# Fitting a nanobody to a GWxTD domain-containing protein

Aromatic and aliphatic side chains lay beside acidic ones at this site, so a binder had to cover a nonpolar surface without stranding charges away from water. The target was a GWxTD domain-containing protein from Candidatus Chrysopegis kryptomonas. Every structure and binding effect described here came from a prediction model, and none from an experiment.

Target: MYSKLKGVDAKRRFLGLFWAKRGGVEFRRKYLDRVQQANEKFTTRFAPGWKTDRGRVYIIYGPPDDVERYPYTENMKPYEIWHYYNLQGGVIFVFGDRTGFGSYELLHSTLVGEVKNQDWMYLLMQR

Starting nanobody: QVQLQESGGGLVQPGGSLRLSCAASGSTISLNVMGWYRQAPGKQRELVAAIFRRGLTVYADSVKGRFTISRDNAKNTVYLQMNSLKPEDTAVYYCTAQKPGSRVRYWGQGTQVTVSS

Predicted structure:
Amino acid sequence: MYSKLKGVDAKRRFLGLFWAKRGGVEFRRKYLDRVQQANEKFTTRFAPGWKTDRGRVYIIYGPPDDVERYPYTENMKPYEIWHYYNLQGGVIFVFGDRTGFGSYELLHSTLVGEVKNQDWMYLLMQR
Amino acid sequence: QVQLQESGGGLVQPGGSLRLSCAASGSTISLNVMGWYRQAPGKQRELVAAIFRRGLTVYADSVKGRFTISRDNAKNTVYLQMNSLKPEDTAVYYCTAQKPGSRVRYWGQGTQVTVSS
């Protein structure tokens, strides 16, 4: 009864068809593309891009729809605001370079389930 | 290229209110962040409040619940409603604006706010 399905090749073919029908191949390709892009965009001297906070957000949620960059702020550390217009009806992520070495940390997000710190700008002041 | 003009400062008793306005003119496209700093005599300039074009706001802890920043993008104008004013709010209030990616931060001339009985 089950003898036809005991072969390793039969199980491998069934699992391959199963994942192909569920779009698993396309999801894996998209994930790997994002990991590569995160490494190209966010790698620092201290960490590969996929290990950075910007890398995590990029991989999980995809490329942002818009990025505001403020690298030249008097009396403040550099920061970026990432906009996602269609995620939860519109959310942002705020990343700041508190060390000054290009290692942007996630400081604040309006996305439910992410870190919230409405005082994030104070963390970037040099006082 | 961008000029900022503040108005609405003055003398007020403790517990009173003032509304500051700052109108931007000139090359105002992409003034995504606008806000207010203040400087009291003998102190360093400090952030009071900021507002981004898409509505994100930031406040100093010392003014939360008392001050409200708002903006009219059509008029390129930012407002600071200051309620329950205290003597420690006495300062020159400066309007600021910045374009993303720019080295230039624009500053107004400042408007005096004095809270005294």
């Amino acid at each position: 009864m089950y003898s036809k399905l005991k072969g390793v090749d039969a199980k491998r073919r069934f699992l391959g068809l199963f994942w192909a029908k569920r779009g698993g191949v396309e999801f894996r390709r998209k994930y790997l593309d994002r990991v590569q892009q995160a490494n190209e965009k966010f790698t620092t001297r201290f960490a590969p891009g996929w290990k950075t906070d910007r890398g995590r957000v990029y991989i999980i949620y995809g490329p942002p729809d818009d990025v505001e960059r403020y690298p030249y702020t008097e009396n403040m550390k550099p920061y970026e605001i990432w906009h996602y217009y269609n995620l939860q009806g519109g959310v942002i992520f705020v990343f700041g370079d508190r060390t000054g070495f290009g290692s942007y940390e996630l400081l604040h997000s309006t996305l439910v389930g992410e870190v919230k710190n409405q005082d994030w700008m104070y963390l970037l002041m040099q006082r | 290229q961008v000029q900022l003009q503040e108005s609405g400062g003055g003398l007020v008793q403790p517990g009173g209110s003032l509304r500051l306005s700052c109108a931007a003119s000139g090359s105002t496209i992409s003034l995504n962040v606008m806000g207010w700093y203040r400087q009291a005599p003998g102190k360093q300039r400090e952030l009071v409040a900021a507002i981004f074009r898409r509505g994100l706001t930031v406040y100093a802890d010392s003014v939360k619940g008392r001050f409200t920043i708002s903006r009219d993008n059509a008029k390129n104008t930012v407002y600071l409603q200051m309620n329950s004013l205290k003597p420690e709010d006495t300062a020159v209030y400066y309007c600021t604006a910045q374009k993303p990616g720019s080295r230039v931060r624009y500053w107004g001339q400042g408007t005096q706010v004095t809270v005294s009985s």

Numbering runs sequentially along each chain. Each step tested a nanobody mutation against the parent sequence, meaning the best design up to that point.

## Step 1: p.Phe52Ile

Phe52, in CDR2, sat against target Tyr70, Tyr79, Ile81, Trp120 and Met121. With isoleucine there, the nanobody was predicted to bind far worse and could not be placed reliably. A branched side chain probably could not replace a flat ring among these aromatics.

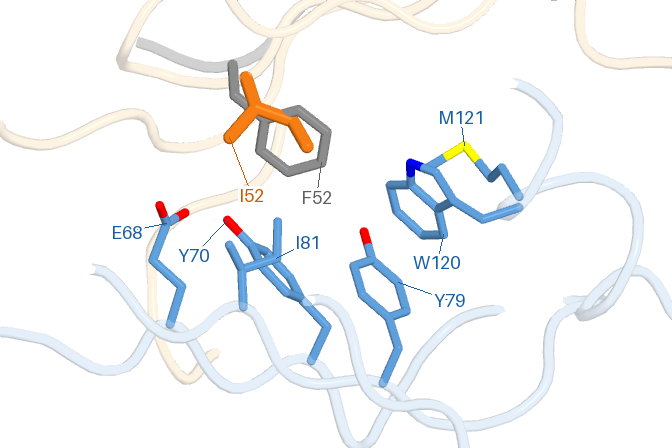
p.Phe52Ile overlaid on the parent pose near target Tyr70, Tyr79 and Trp120, with the old side chain gray, the new orange and target residues blue. In every panel, a dashed line is a polar contact in that particular model; the discussion ignores those that don't recur across predictions.

## Step 2: p.Phe52Leu

Leucine was tried in place of the same ring. Computed binding fell steeply, again without a trustworthy pose. Moving the branch outward did not help, suggesting that hydrophobicity alone was insufficient.

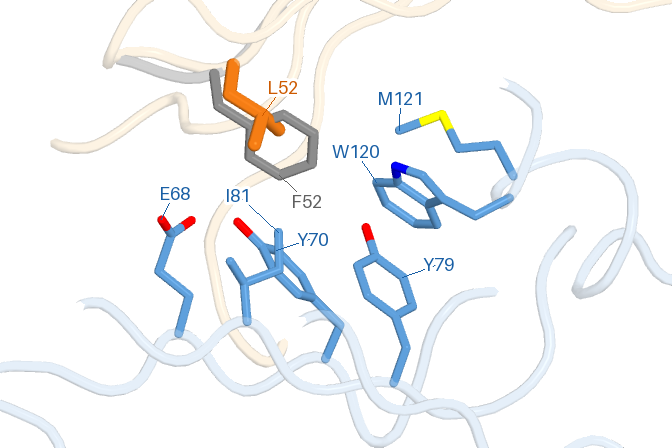
p.Phe52Leu with target Tyr70, Tyr79, Ile81 and Trp120.

## Step 3: p.Arg103Thr

Arg103, in CDR3, lay against target Tyr72. Threonine was predicted to be strongly deleterious, leaving the binding mode uncertain. It may have been too short to reach that target loop.

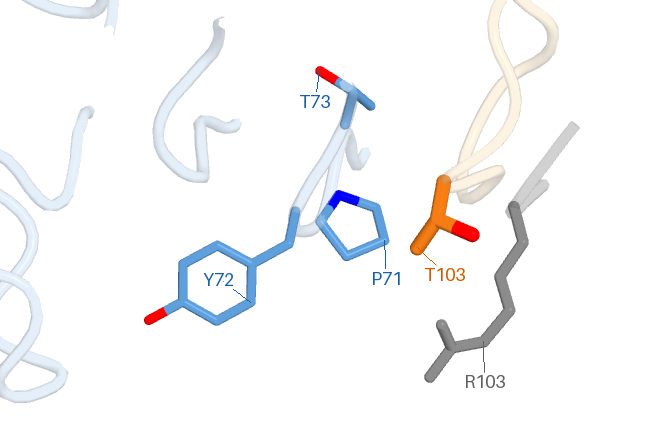
p.Arg103Thr beside target Pro71, Tyr72 and Thr73.

## Step 4: p.Phe52Tyr

This mutation added a hydroxyl to the ring facing the target's aromatic cluster. It was computed to be highly unfavorable, and no dependable complex emerged. The hydroxyl presumably lacked room or a hydrogen-bonding partner.

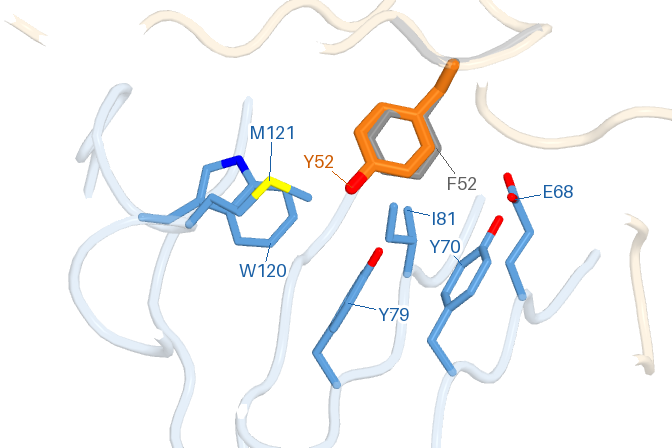
p.Phe52Tyr overlaid on the parent pose, with target Tyr70, Tyr79 and Trp120.

## Step 5: p.Val58Phe

Val58, in CDR2, touched target Trp120 and Met121. The phenylalanine variant was predicted to bind better and became the parent sequence. Its ring gave up Trp120 but spanned target Asp119, Met121, Tyr122 and Met125, while nanobody Asp61 gained a backbone hydrogen bond with Tyr122. Broader coverage of this helical patch probably helped in this background.

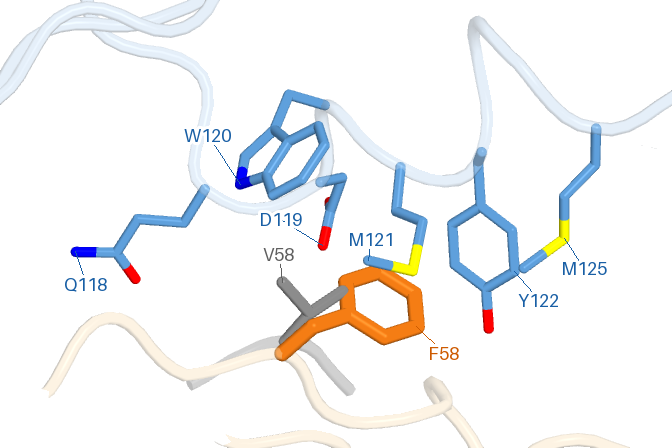
p.Val58Phe with target Asp119, Trp120, Met121, Tyr122 and Met125.

## Step 6: p.Phe52Ile

Isoleucine again replaced the ring contacting target Tyr70, Tyr79 and their neighbors, now alongside nanobody Phe58. Computed binding dropped sharply, with no credible pose. The added ring at 58 apparently could not compensate.

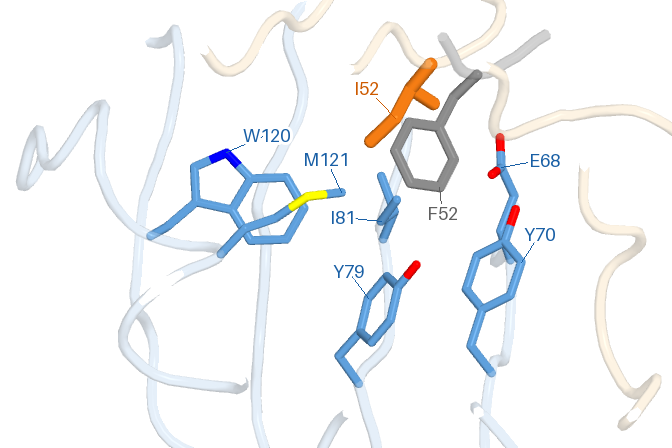
p.Phe52Ile with target Tyr70, Ile81, Trp120 and Met121.

## Step 7: p.Leu56Ile

Leu56, in CDR2, rested on target Ile81, Ile92 and Trp120. Its isomer was predicted to bind worse. Ile56 retained only Ile92, so branching nearer the backbone seemed to fit this patch less well.

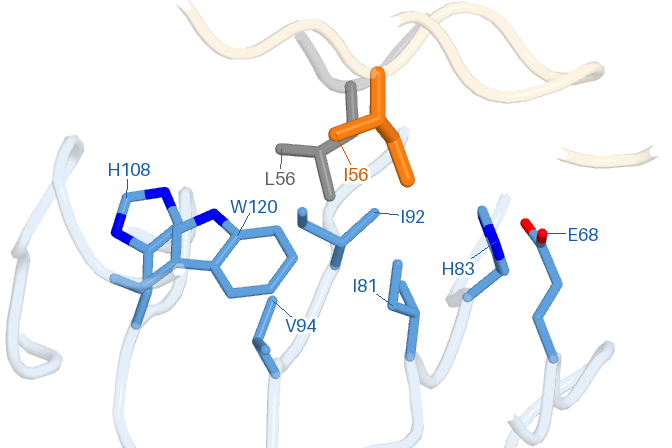
p.Leu56Ile near target Ile81, Ile92 and Trp120.

## Step 8: p.Pro100Val

Pro100, in CDR3, contacted target Glu68 and Tyr70. Valine was predicted to be beneficial and was kept. Its partners were unchanged, so they did not explain the gain. Elsewhere, nanobody Ala50 reached target Met121 and nanobody Arg103 reached target Pro71, while other contacts lapsed. Releasing proline's backbone constraint may have let the loop resettle.

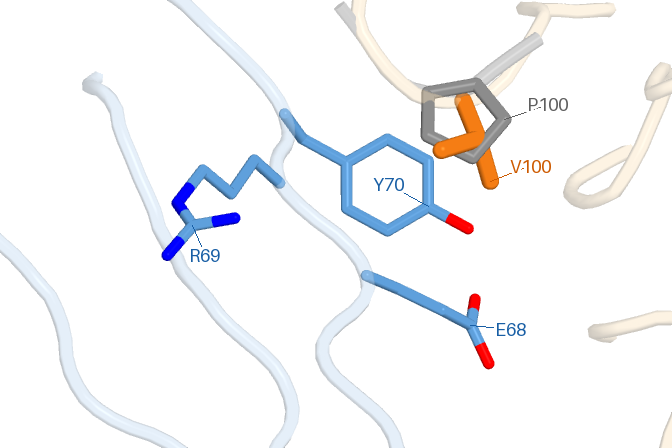
p.Pro100Val beside target Glu68, Arg69 and Tyr70.

## Step 9: p.Asn32Gly

Asn32, in CDR1, leaned on target Tyr70 in the parent sequence. With glycine, computed binding rose substantially, and the mutation was carried forward. Gly32 only grazed the target, but nanobody Val33 gained a backbone hydrogen bond with Tyr70, and nanobody Arg53 formed a salt bridge with target Glu68. Removing the side chain probably gave its neighbors the room or flexibility to engage.

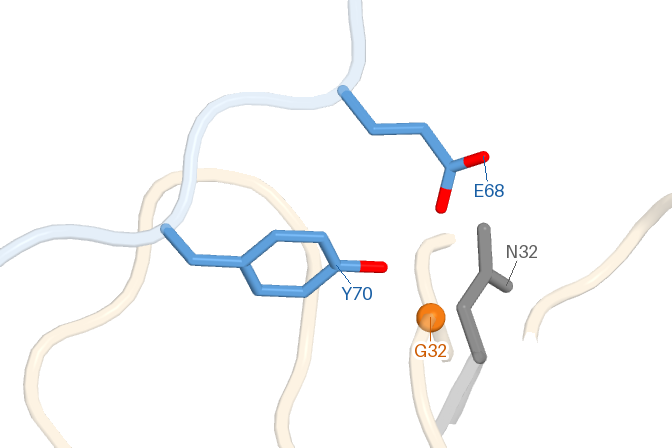
p.Asn32Gly with target Glu68 and Tyr70.

## Step 10: p.Arg103Tyr

Arg103 now lay against target Pro71. Tyrosine was predicted to be neutral and was not adopted. It preserved that contact, suggesting that reach mattered more than charge, although threonine had been tested in a different parent.

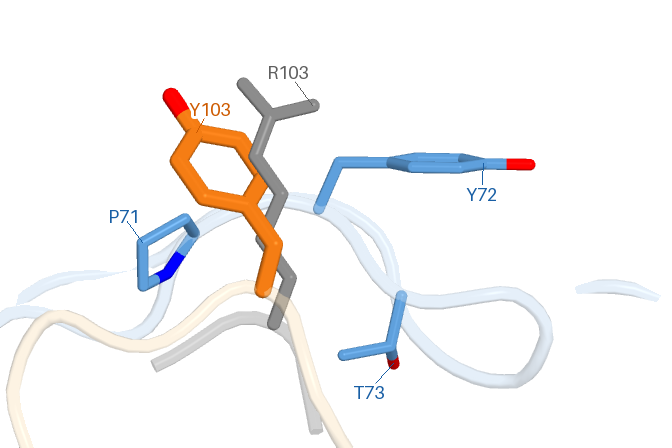
p.Arg103Tyr near target Pro71, Tyr72 and Thr73.

## Step 11: p.Gln98His

Gln98, in CDR3, touched target Tyr70. Histidine was computed to be unfavorable. It kept Tyr70 and added target Thr73, but the backbone hydrogen bond from nanobody Val33 to Tyr70 disappeared. The stiffer ring may have disturbed that close fit.

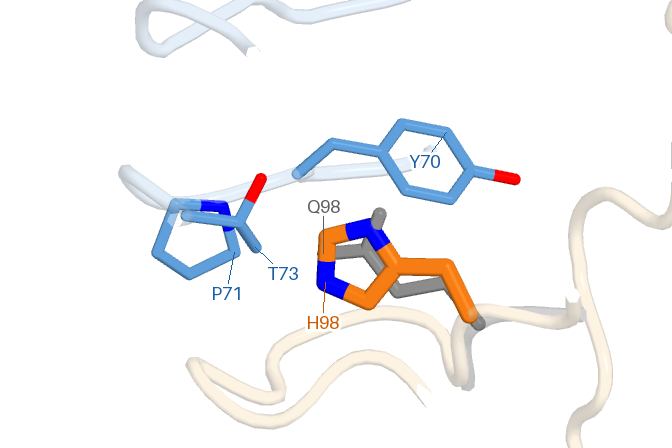
p.Gln98His with target Tyr70, Pro71 and Thr73.

## Step 12: p.Arg105Ser

Arg105, in CDR3, only brushed target Thr73, Asn75 and Met76. Serine left computed binding about level, and the parent stood. Ser105 had no persistent partner, and gains and losses elsewhere seemed to cancel. The arginine probably contributed little.

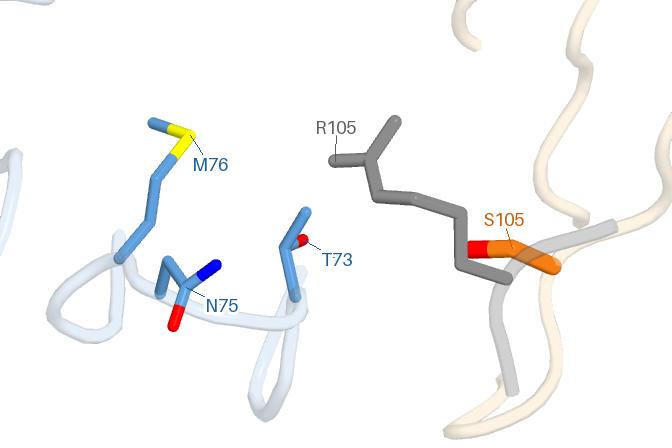
p.Arg105Ser near target Thr73, Asn75 and Met76.

## Step 13: p.Phe58Val

This reversion removed the ring covering target Asp119, Met121, Tyr122 and Met125. It was predicted to be neutral, and Phe58 stayed. Valine returned to target Trp120 and Met121, and nanobody Asp61 lost its hold on target Tyr122. The ring's earlier advantage apparently depended on context, perhaps fading once positions 32 and 100 had changed.

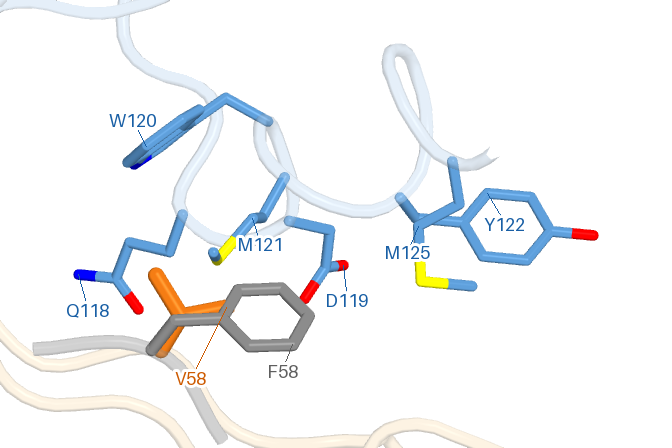
p.Phe58Val with target Trp120, Met121, Tyr122 and Met125.

## Step 14: p.Tyr59Ile

Tyr59, in CDR2, made glancing contact with target Asp119 and Tyr122. Computed binding hardly moved with isoleucine, so the parent was retained. Ile59 made no lasting contact, consistent with a peripheral position.

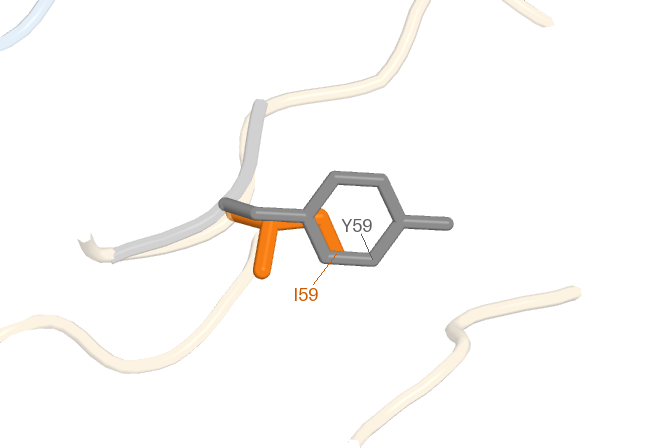
p.Tyr59Ile, with no target residue near enough to draw.

## Step 15: p.Gly101Phe

Gly101, in CDR3, shared a main-chain hydrogen bond with target Arg69. Phenylalanine was predicted to be neutral and was set aside. The bond survived and the ring settled against Arg69, so the backbone interaction was probably what counted.

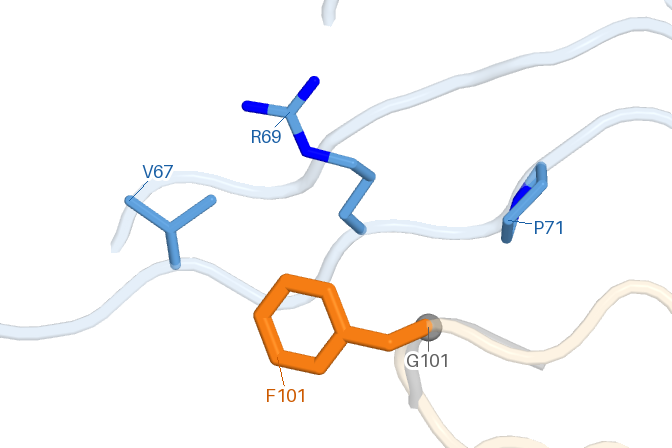
p.Gly101Phe beside target Val67, Arg69 and Pro71.

## Step 16: p.Phe58Asp

Aspartate replaced the ring lying across target Asp119, Met121, Tyr122 and Met125. The variant was predicted to bind much worse, and its placement was unreliable. Unlike valine, a carboxylate would be costly to bury against methionine and could be repelled by Asp119.

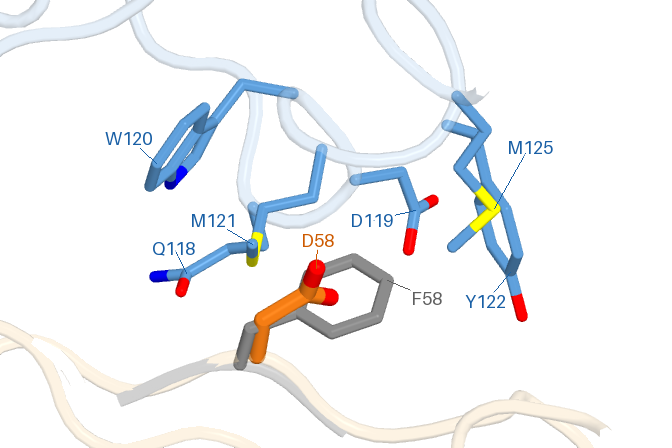
p.Phe58Asp overlaid on the parent pose, with target Asp119, Met121 and Met125.

## Step 17: p.Ser102Arg

Ser102, in CDR3, skimmed target Pro71 and Thr73. Arginine made little difference to computed binding and was not kept. It only grazed Pro71 and found no acidic partner, probably remaining in solvent.

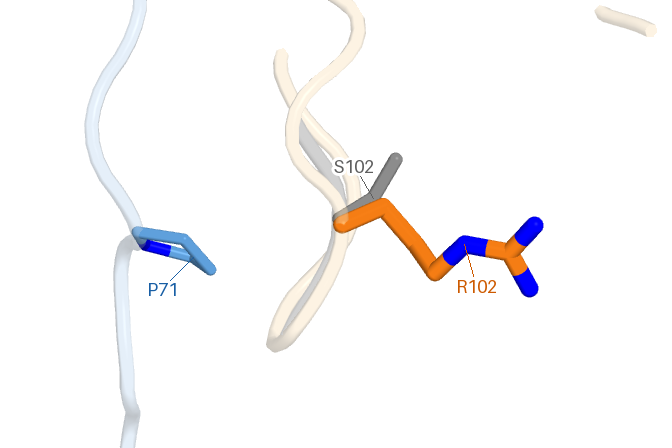
p.Ser102Arg near target Pro71.

## Step 18: p.Arg105Leu

Leucine replaced the arginine loosely touching target Thr73, Asn75 and Met76. Computed binding went up, and this variant became the parent sequence. Leu105 nestled against Thr73 and Asn75, and nanobody framework Tyr37 gained a hydrogen bond to Asn75. Since serine had been neutral, the benefit likely came from a better fit rather than from removing charge alone.

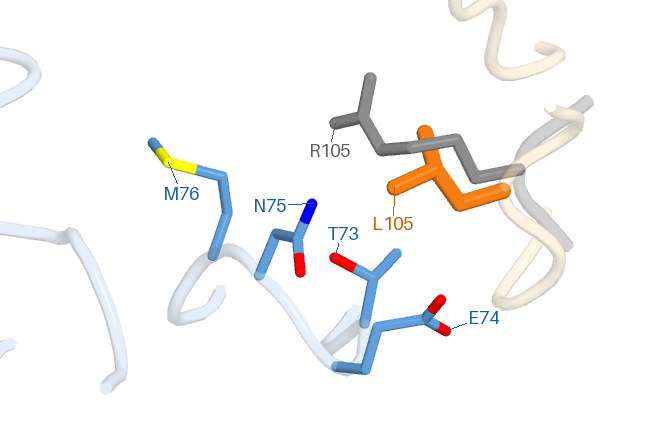
p.Arg105Leu with target Thr73, Glu74, Asn75 and Met76.

## The resulting nanobody

The best design combined p.Asn32Gly, p.Val58Phe, p.Pro100Val and p.Arg105Leu. It was predicted to bind far better than the starting nanobody, with a confidently modelled interface.

Final sequence: QVQLQESGGGLVQPGGSLRLSCAASGSTISLGVMGWYRQAPGKQRELVAAIFRRGLTFYADSVKGRFTISRDNAKNTVYLQMNSLKPEDTAVYYCTAQKVGSRVLYWGQGTQVTVSS

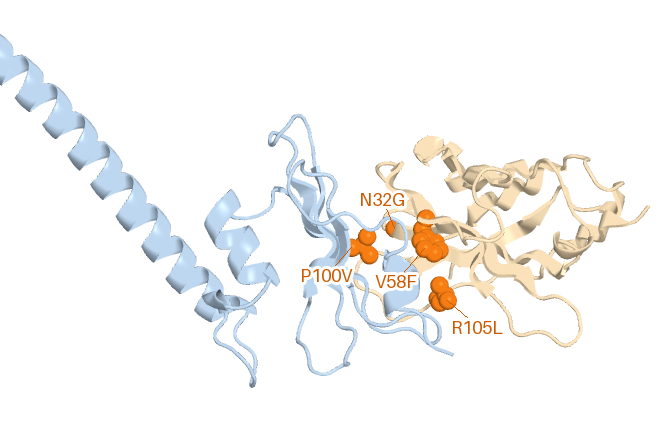
The final complex, with the target pale blue, the nanobody pale orange and mutated side chains as orange spheres.

## What this target asked of a binder

The predictions favored a hydrophobic center built around nanobody Phe52, facing target Tyr70, Tyr79, Ile81, Trp120 and Met121. Beside it, they preferred leucine to isoleucine at 56, and a nonpolar residue at 58, where phenylalanine and valine eventually performed alike.

Near target Glu68 and Tyr70, they favored glycine at nanobody position 32, valine at 100 and glutamine over histidine at 98. Along the target loop from Pro71 to Asn75, a large side chain at nanobody position 103 and leucine at 105 were preferred. Backbone hydrogen bonds from nanobody Val33 and Gly101 completed the modelled interface, along with salt bridges from nanobody Arg53 and Lys64 to target Glu68 and Asp119, respectively.

Nanobody positions 59, 101 and 102 tolerated the substitutions tried, without predicted gain. The changes most disfavored were isoleucine, leucine or tyrosine at 52, aspartate at 58 and, in the starting background, threonine at 103.